# Shaping a minibinder against a fibronectin type-III domain-containing protein

The target was a fibronectin type-III domain-containing protein from Candidatus Cloacimonadota.

Target sequence, possibly one domain of the protein: MKRSNPLDPNGNGDITVPEPVTGISHTTSSQHQNPCWVNIKWVANSASNTDGYFIYRGMGYYSSYALVGDVKTNEFMHSSADDPSVQPKIDFYYRISAYKIYPEGKLEGRRSEPYWVRIP

Starting sequence of the 69-residue minibinder: DDEDYRSLIITIEKDGKVLYITFKFDKNGNLVGVKAQLLGGGEILEVKLKKDAKKALEKVKEIVKKFLQ

The two are predicted to dock like this:
């Protein structure tokens, strides 16, 4: 028997959307440090619910957000060494979603509320 | 607003590069958006749908073909 369609909110109850992440915190590089970076951590979701996380960044609370990370752990390093758009003294907003892997693809849960970061 | 949608993301990998294709569905299961992007890169394609799902899927197929070449 095939499982229910994960895209149908009224489908069989065996498909769960991963829970939103909680407990987001961060550290940054020091002022004048090169490369500059932000390291973001959160409380890991249950393994039965979550296989990985997407990290999105926007330039404003209500801006569009771009995918900048896809990780299997509850931590993401975003460094100017890898991404020159990472710069000090600029407001960034991060949103994080959990995902669960199905044969059809990665089913994404709700993104967290925007999390403000400013590298000194 | 994002509470009323589900997103399904597929990845296509070739030569160490990964293309992310996001399908966004409303609460009734209708496809309402498609996005294609590279990690950390600019958005290649975003289509917001009301009635043009077939057209959006054809555009995604073209992007996948180019990525795989």
């Amino acid at each position: 028997m095939k499982r229910s369609n994960p895209l149908d909110p009224n489908g069989n109850g065996d498909i769960t959307v991963p829970e939103p992440v909680t407990g987001i915190s961060h550290t940054t590089s020091s002022q004048h440090q090169n490369p500059c970076w932000v390291n973001i951590k959160w409380v890991a979701n249950s393994a039965s619910n979550t296989d990985g996380y997407f990290i999105y960044r926007g330039m404003g609370y209500y801006s569009s957000y771009a995918l900048v990370g896809d990780v299997k752990t509850n931590e993401f390093m975003h460094s100017s060494a890898d991404d020159p758009s990472v710069q000090p003294k600029i407001d960034f907003y991060y949103r994080i979603s959990a995902y669960k892997i199905y044969p059809e693809g990665k089913l994404e849960g709700r993104r967290s509320e925007p999390y403000w970061v400013r590298i000194p | 607003d994002d509470e009323d949608y589900r997103s399904l993301i597929i990845t296509i990998e070739k030569d160490g590069k990964v293309l992310y294709i996001t399908f966004k569905f409303d609460k009734n299961g209708n496809l309402v958006g498609v996005k294609a992007q590279l990690l950390g890169g600019g958005e290649i394609l975003e289509v917001k749908l009301k009635k043009d799902a077939k057209k959006a899927l054809e555009k995604v197929k073209e992007i996948v073909k180019k990525f795989l070449q």

Every structure and binding effect described here was predicted by computer, and none was measured.

## The entrance to the first strand

Round 1 introduced D4Y+Y5W, and the result was expected to be a stronger binder than the starting design. The binder's Tyr5, in its first strand, had made no lasting contact, whereas Trp5 lay against the target's Leu7 and Pro9. The larger indole ring probably reached a nonpolar patch that tyrosine covered poorly.

In the preceding binder loop, neither Asp4 nor Tyr4 held on to the target. Nearby, the binder's Arg6 and Leu8 gained contact with target Leu107, and its Ser7 gained a hydrogen bond to target Glu108, while its Glu3 lost a salt bridge to target Arg110. The mutations were not tested separately, and both were carried forward in the running best.

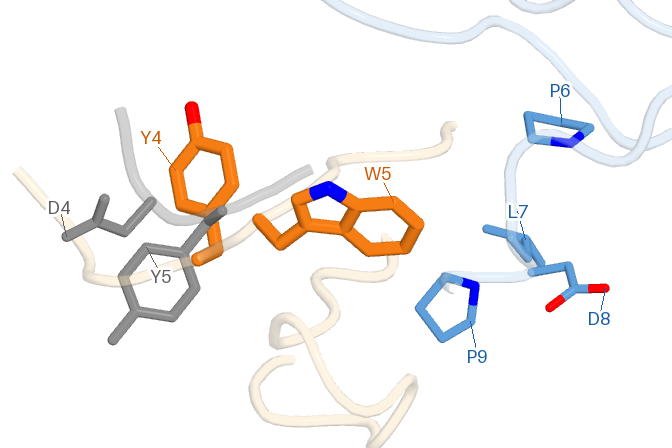
D4Y+Y5W is shown with old side chains in gray, new ones in orange, and target Pro6, Leu7, Asp8 and Pro9 in blue. The close-ups each come from a single predicted structure, whose polar contacts are dashed; the text counts only contacts that most of the models share.

## The surface around target Phe54

Round 2 tried Y20E, which gave a weaker predicted binder than the running best. From the binder's second strand, Tyr20 had rested against target Phe54, Leu67 and Asp70 and formed a hydrogen bond to that aspartate. Glu20 kept none of this, the binder shifted, and its Trp5 left target Leu7 and Pro9. New polar contacts from the binder's Glu3 and Tyr4 did not compensate. Tyrosine seemed to suit this mixed surface by offering both a ring and a hydroxyl, whereas glutamate brought negative charge to a site beside an aspartate.

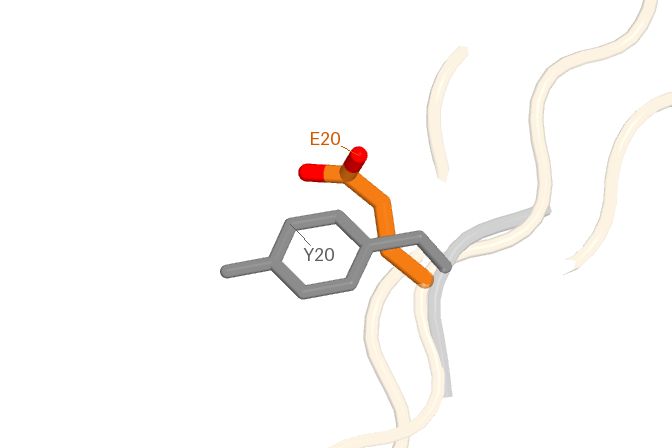
Y20E is shown with the old binder laid onto the new pose, with no target residue near enough to draw.

With I9Q in round 3, the design was again expected to be a weaker binder. Ile9, in the binder's first strand, had leaned on target Phe54 and Glu108 while its backbone paired with target Lys106. Gln9 preserved the pairing and the Phe54 contact and added a hydrogen bond to target Tyr56, but lost Glu108. The binder's Thr11 also gained a hydrogen bond to target Lys106. Polar groups give up bonds to water when they enter an interface, so the added bonds may have been worth less than isoleucine's nonpolar fit.

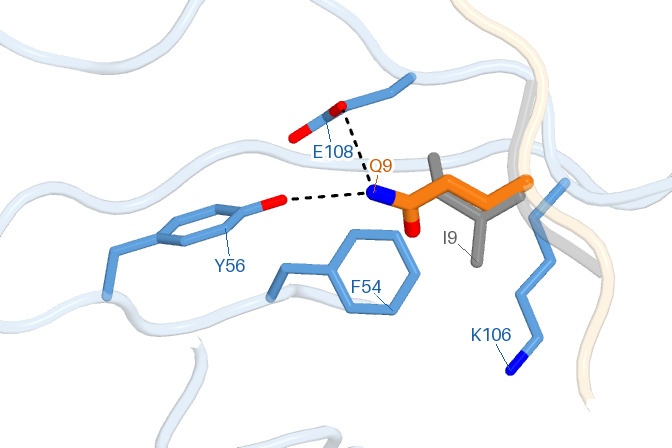
I9Q is shown with target Phe54, Tyr56, Lys106 and Glu108.

## Beside target Glu108 and Leu7

Round 4 combined S7M+F25M, and a weaker binder was predicted. The binder's Ser7, in the first strand, had held target Glu108 through backbone pairing and a further hydrogen bond. Met7 kept the pairing but replaced that further bond with simple contact. On the binder's second strand, Met25 touched target Leu7 as Phe25 had. Loss of the serine hydroxyl was a plausible cause, although the two mutations could not be judged apart.

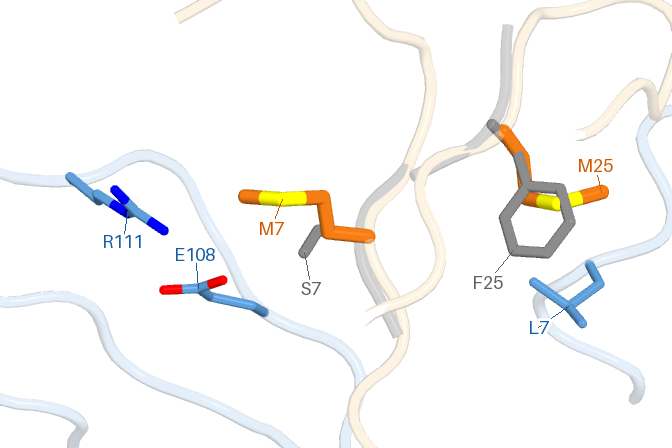
S7M+F25M is shown with target Leu7, Glu108 and Arg111.

S7L+K51E, in round 5, was also expected to make a weaker binder than the running best. Leucine at binder position 7 behaved like methionine, lying against target Glu108 with only the backbone hydrogen bond left. Position 51, in the binder's helix, had no stable contact as lysine or glutamate. The binder's Lys35 and Gln37 also lost hydrogen bonds to the backbone of target Tyr65 and Leu67, respectively, so the cost may have extended across the sheet.

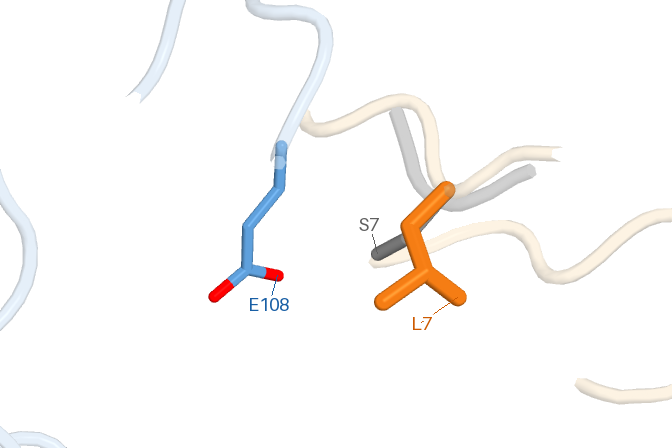
S7L is shown beside target Glu108.

Round 6 made the single mutation F25K, yielding a design expected to be a stronger binder. Like the phenylalanine before it, the binder's Lys25 lay against target Leu7. Other binder residues gained contacts: Tyr4 with target Arg110, Arg6 with target Ile15, and Leu8 with target Lys106. Lysine can lay its hydrocarbon stem along a leucine while leaving its charged tip in water, which may explain why the ring was dispensable. Because phenylalanine, methionine and lysine all reached the same leucine, that contact alone did not explain the gain. F25K joined the running best.

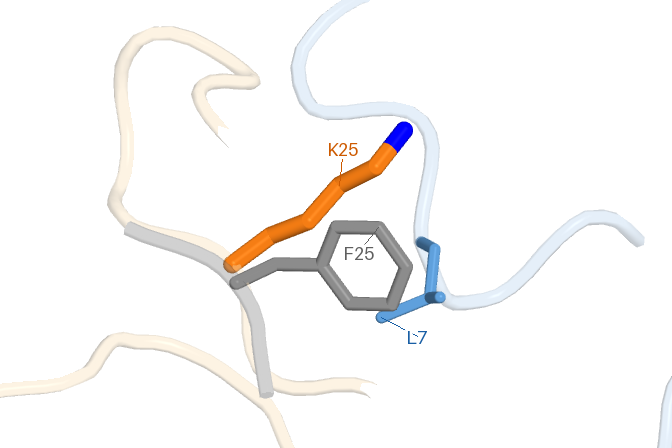
F25K is shown beside target Leu7.

## Along the first and second strands

After I9N in round 7, the prediction was for a far weaker binder. The binder's Ile9 had contacted target Phe54 and Glu108 and paired with target Lys106, but the Asn9 variant could not be placed reliably, leaving its contacts unknown. Together with I9Q, this suggested that the site preferred a nonpolar side chain to an amide. Asparagine also favors strand geometry less than isoleucine does.

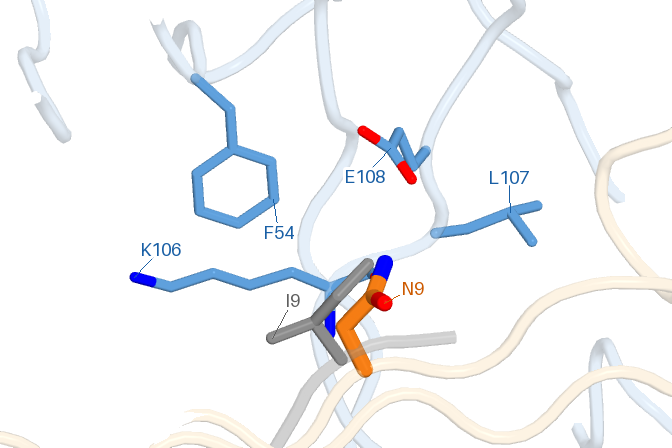
I9N is shown laid onto the earlier design's pose, with target Phe54, Lys106, Leu107 and Glu108.

Round 8 tested W5Y+I9N, likewise expected to be a far weaker binder than the running best. The binder's Trp5 had by then covered target Leu7, Asp8 and Pro9, so the pair altered both that patch and the contact with target Phe54. No dependable arrangement of the complex emerged. Since I9N had been very damaging alone, the round revealed little about W5Y.

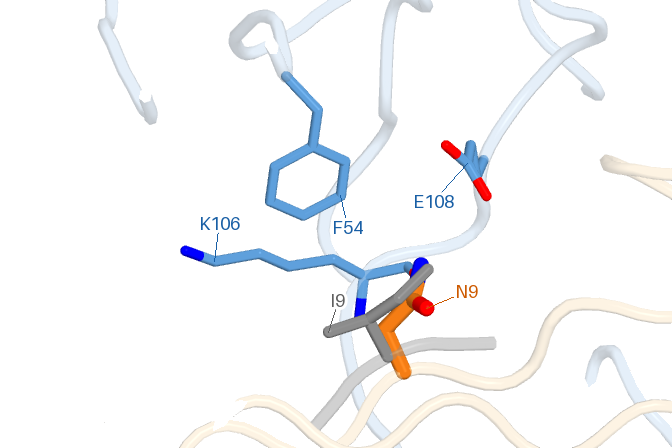
I9N from the W5Y+I9N variant is shown laid onto the earlier design's pose, with target Phe54, Lys106 and Glu108.

Y4K+W5Y followed in round 9 and produced a much weaker predicted binder. The binder's Tyr4 had rested against target Arg110 and bonded to it through its own backbone, while its Trp5 covered target Leu7, Asp8 and Pro9. Neither Lys4 nor Tyr5 kept a consistent contact, and the salt bridge between binder Asp1 and target Arg95 disappeared. Lysine may have been unwelcome beside an arginine, and tyrosine again failed to engage the patch that tryptophan reached. Either mutation could have contributed.

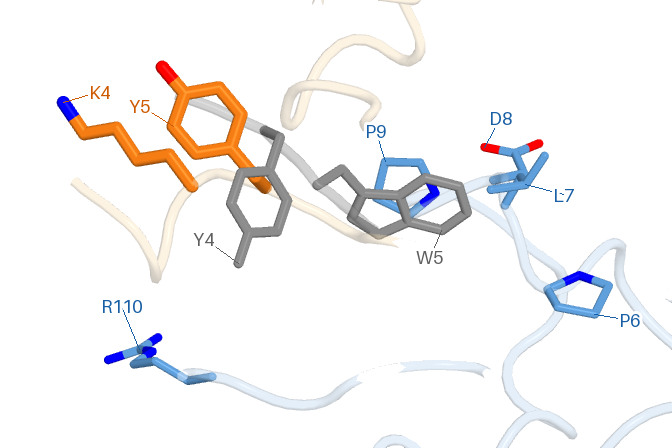
Y4K+W5Y is shown with target Pro6, Leu7, Asp8, Pro9 and Arg110.

In round 10, F23D was expected to give a far weaker binder. Phe23, in the binder's second strand, had only grazed target Leu7, yet the Asp23 variant had no trustworthy placement on the target. So faint a contact hardly explained so large a loss. The phenylalanine may instead have supported the binder's own fold, a role that a short, charged side chain would fill poorly.

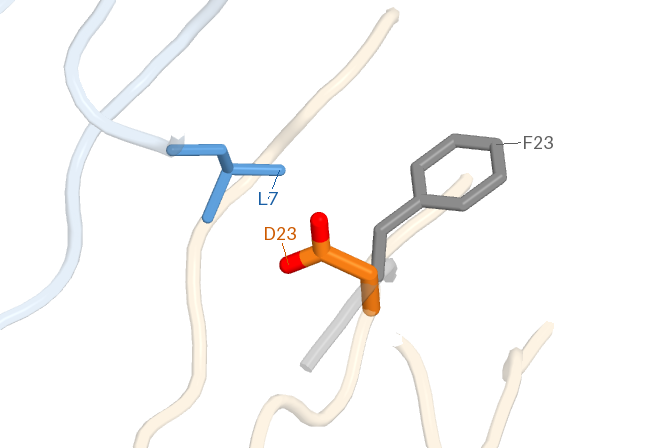
F23D is shown laid onto the earlier design's pose, beside target Leu7.

## Across the binder's sheet

Round 11 paired R6Y+K35R, and the modelled result was a far weaker binder. In the binder's first strand, Arg6 had formed a hydrogen bond to the backbone of target Pro6 and lain against target Ile15 and Leu107. In its third strand, Lys35 had bonded to the backbone of target Tyr65. The variant's position was too uncertain to assign new contacts. Tyrosine may have been unable to copy arginine's flexible reach, but K35R could also have been responsible.

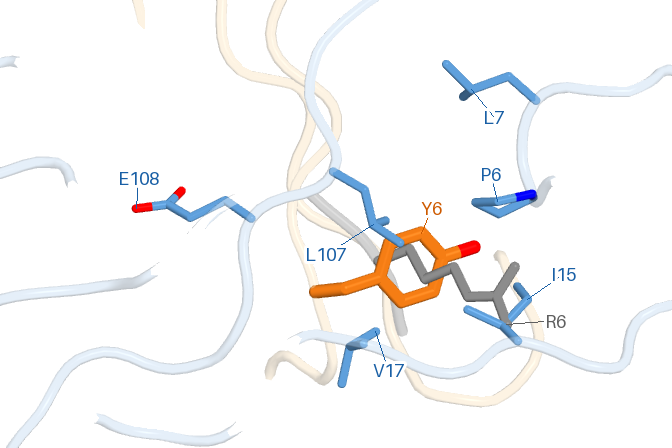
R6Y is shown with target Pro6, Leu7, Ile15, Val17, Leu107 and Glu108.

The S7T+I44L design of round 12 was expected to be a weaker binder. The binder's Thr7 retained backbone pairing with target Glu108 but lost serine's additional hydrogen bond, despite having a hydroxyl of its own. Its extra methyl group perhaps turned that hydroxyl away. In the binder's fourth strand, Ile44 had touched target Ala66, whereas Leu44 had no lasting contact. The binder's Tyr4 also let go of target Arg110. Both mutations were chemically conservative, suggesting that shape mattered at one or both sites.

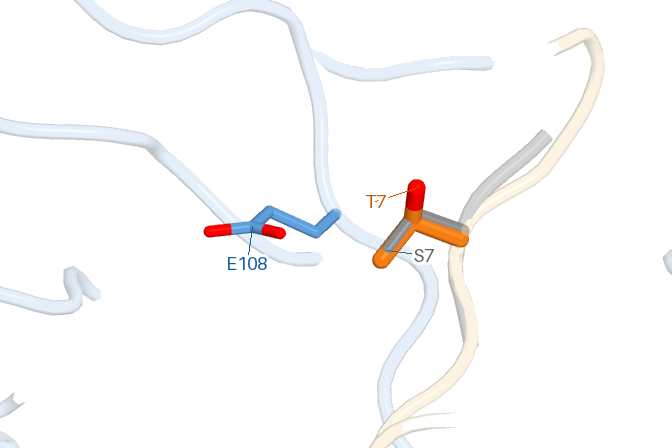
S7T is shown beside target Glu108.

Round 13 brought S7V+Q37L, with a far weaker binder as the predicted outcome. The binder's Ser7 had bonded to target Glu108, and its Gln37, in the third strand, had both touched target Leu67 and bonded to its backbone. Neither new side chain could form a hydrogen bond, which may explain why no convincing complex was found. Every serine replacement so far had come with a second mutation, so the case for Ser7 remained indirect.

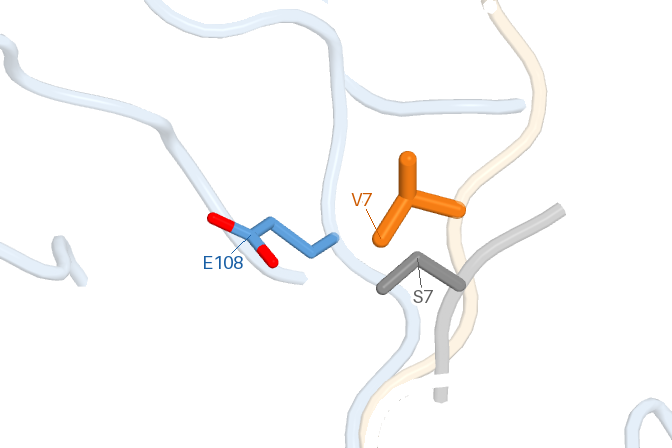
S7V is shown beside target Glu108.

## The rim near target Pro9 and Lys106

K27F+G29I, tried in round 14, was expected to make a much weaker binder. Lys27 and Gly29, in a binder loop, had only brushed target Pro9. Phe27 did no more, while Ile29 settled against target Asp8 and Pro9. Meanwhile, the binder's Trp5 lost target Leu7 and Asp8, and its Tyr4 lost the hydrogen bond to target Arg110. Isoleucine may have competed with tryptophan for the same patch, or replacing glycine may have strained the loop.

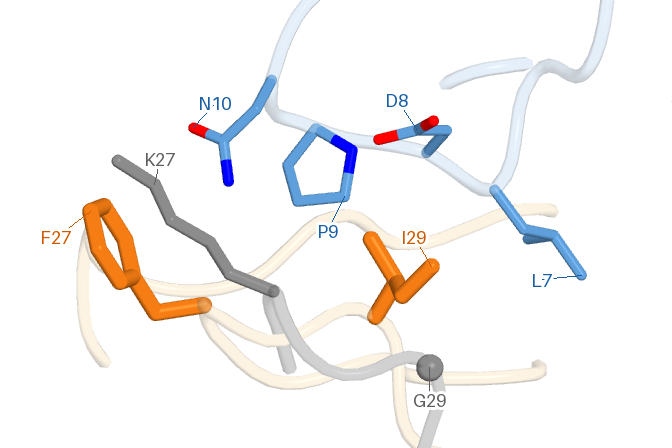
K27F+G29I is shown with target Leu7, Asp8, Pro9 and Asn10.

Round 15 introduced T11S+L49N, and this design was expected to be a stronger binder than the running best. Thr11, in the binder's first strand, had made only glancing contact with target Lys106, and Ser11 made none that persisted. Binder position 49, in a loop, had no stable contact before or after. The contacts did not explain the improvement, and both mutations were carried forward.

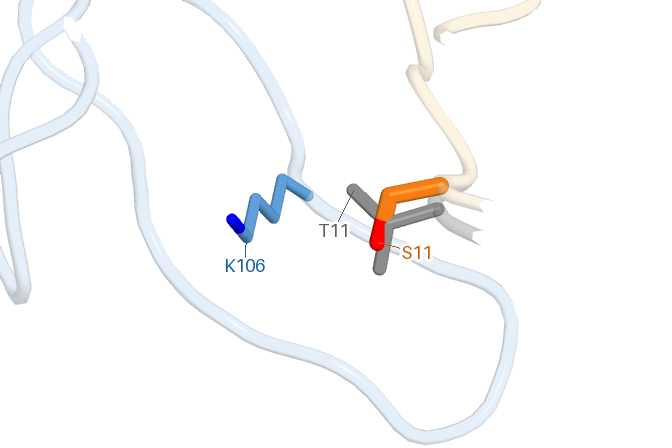
T11S is shown beside target Lys106.

In round 16, S7R+L8R gave a far weaker predicted binder. The binder's Arg7 kept backbone pairing with target Glu108 but lost serine's extra hydrogen bond and sat close to the like charge of target Arg111. The binder's Leu8 had nestled among target Leu7 and the stretch from Glu104 to Leu107. Of these, Arg8 kept Glu104 and Leu107, and it bonded to the target backbone at Pro6, Asp8 and Glu104. The binder shifted, and its Trp5 lost target Leu7 and Asp8. Charge repulsion and disturbed nonpolar contacts probably outweighed the new bonds.

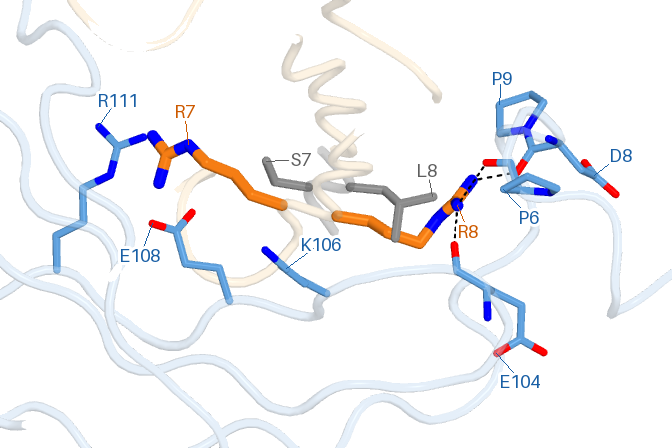
S7R+L8R is shown with target Pro6, Asp8, Pro9, Glu104, Lys106, Glu108 and Arg111.

## The whole interface

The best design overall came from round 15 and carried D4Y+Y5W+T11S+F25K+L49N. It was expected to be a far stronger binder than the start, and its interface was predicted with confidence.

Final sequence: DDEYWRSLIISIEKDGKVLYITFKKDKNGNLVGVKAQLLGGGEILEVKNKKDAKKALEKVKEIVKKFLQ

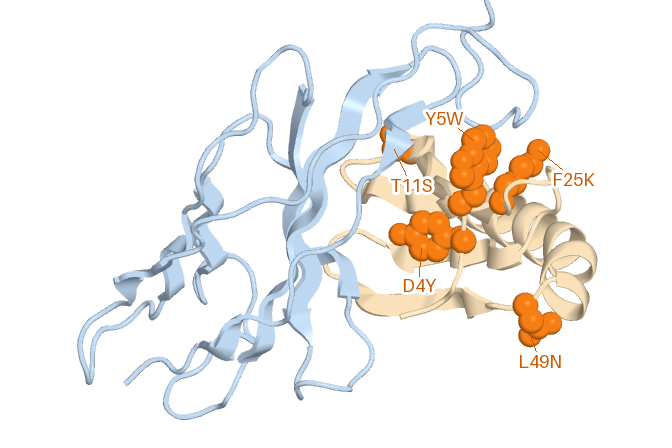
The final complex is shown with the target in pale blue, the binder in pale orange, and the side chains changed by D4Y+Y5W+T11S+F25K+L49N as orange spheres.

The predictions favored a binder whose first strand paired with the target backbone at Lys106 and Glu108. Along that strand, the clearest preference was for nonpolar Ile9 against target Phe54. Paired mutations also pointed to the binder's large Trp5 ring over target Leu7 and Pro9, its long Arg6 reaching target Pro6, its small Ser7 bonding to target Glu108, and its nonpolar Leu8 beside target Leu107.

Beyond that strand, they favored binder Tyr20 against target Phe54, Leu67 and Asp70, and lysine over phenylalanine at binder position 25. The binder's Asp1 and Tyr4 met target Arg95 and Arg110, while its Lys35, Gln37, Leu39 and Gly40 held the target stretch from Tyr65 to Gly69, although none of these was tested alone.

The predictions disfavored amides at binder position 9 and acidic side chains at positions 20 and 23. With less certainty about the individual mutation, they also disfavored larger residues at position 7, positive charge at positions 4 and 8, and bulk in the loop around position 29. Added contacts tended not to help when they came at the expense of those already carrying the interface.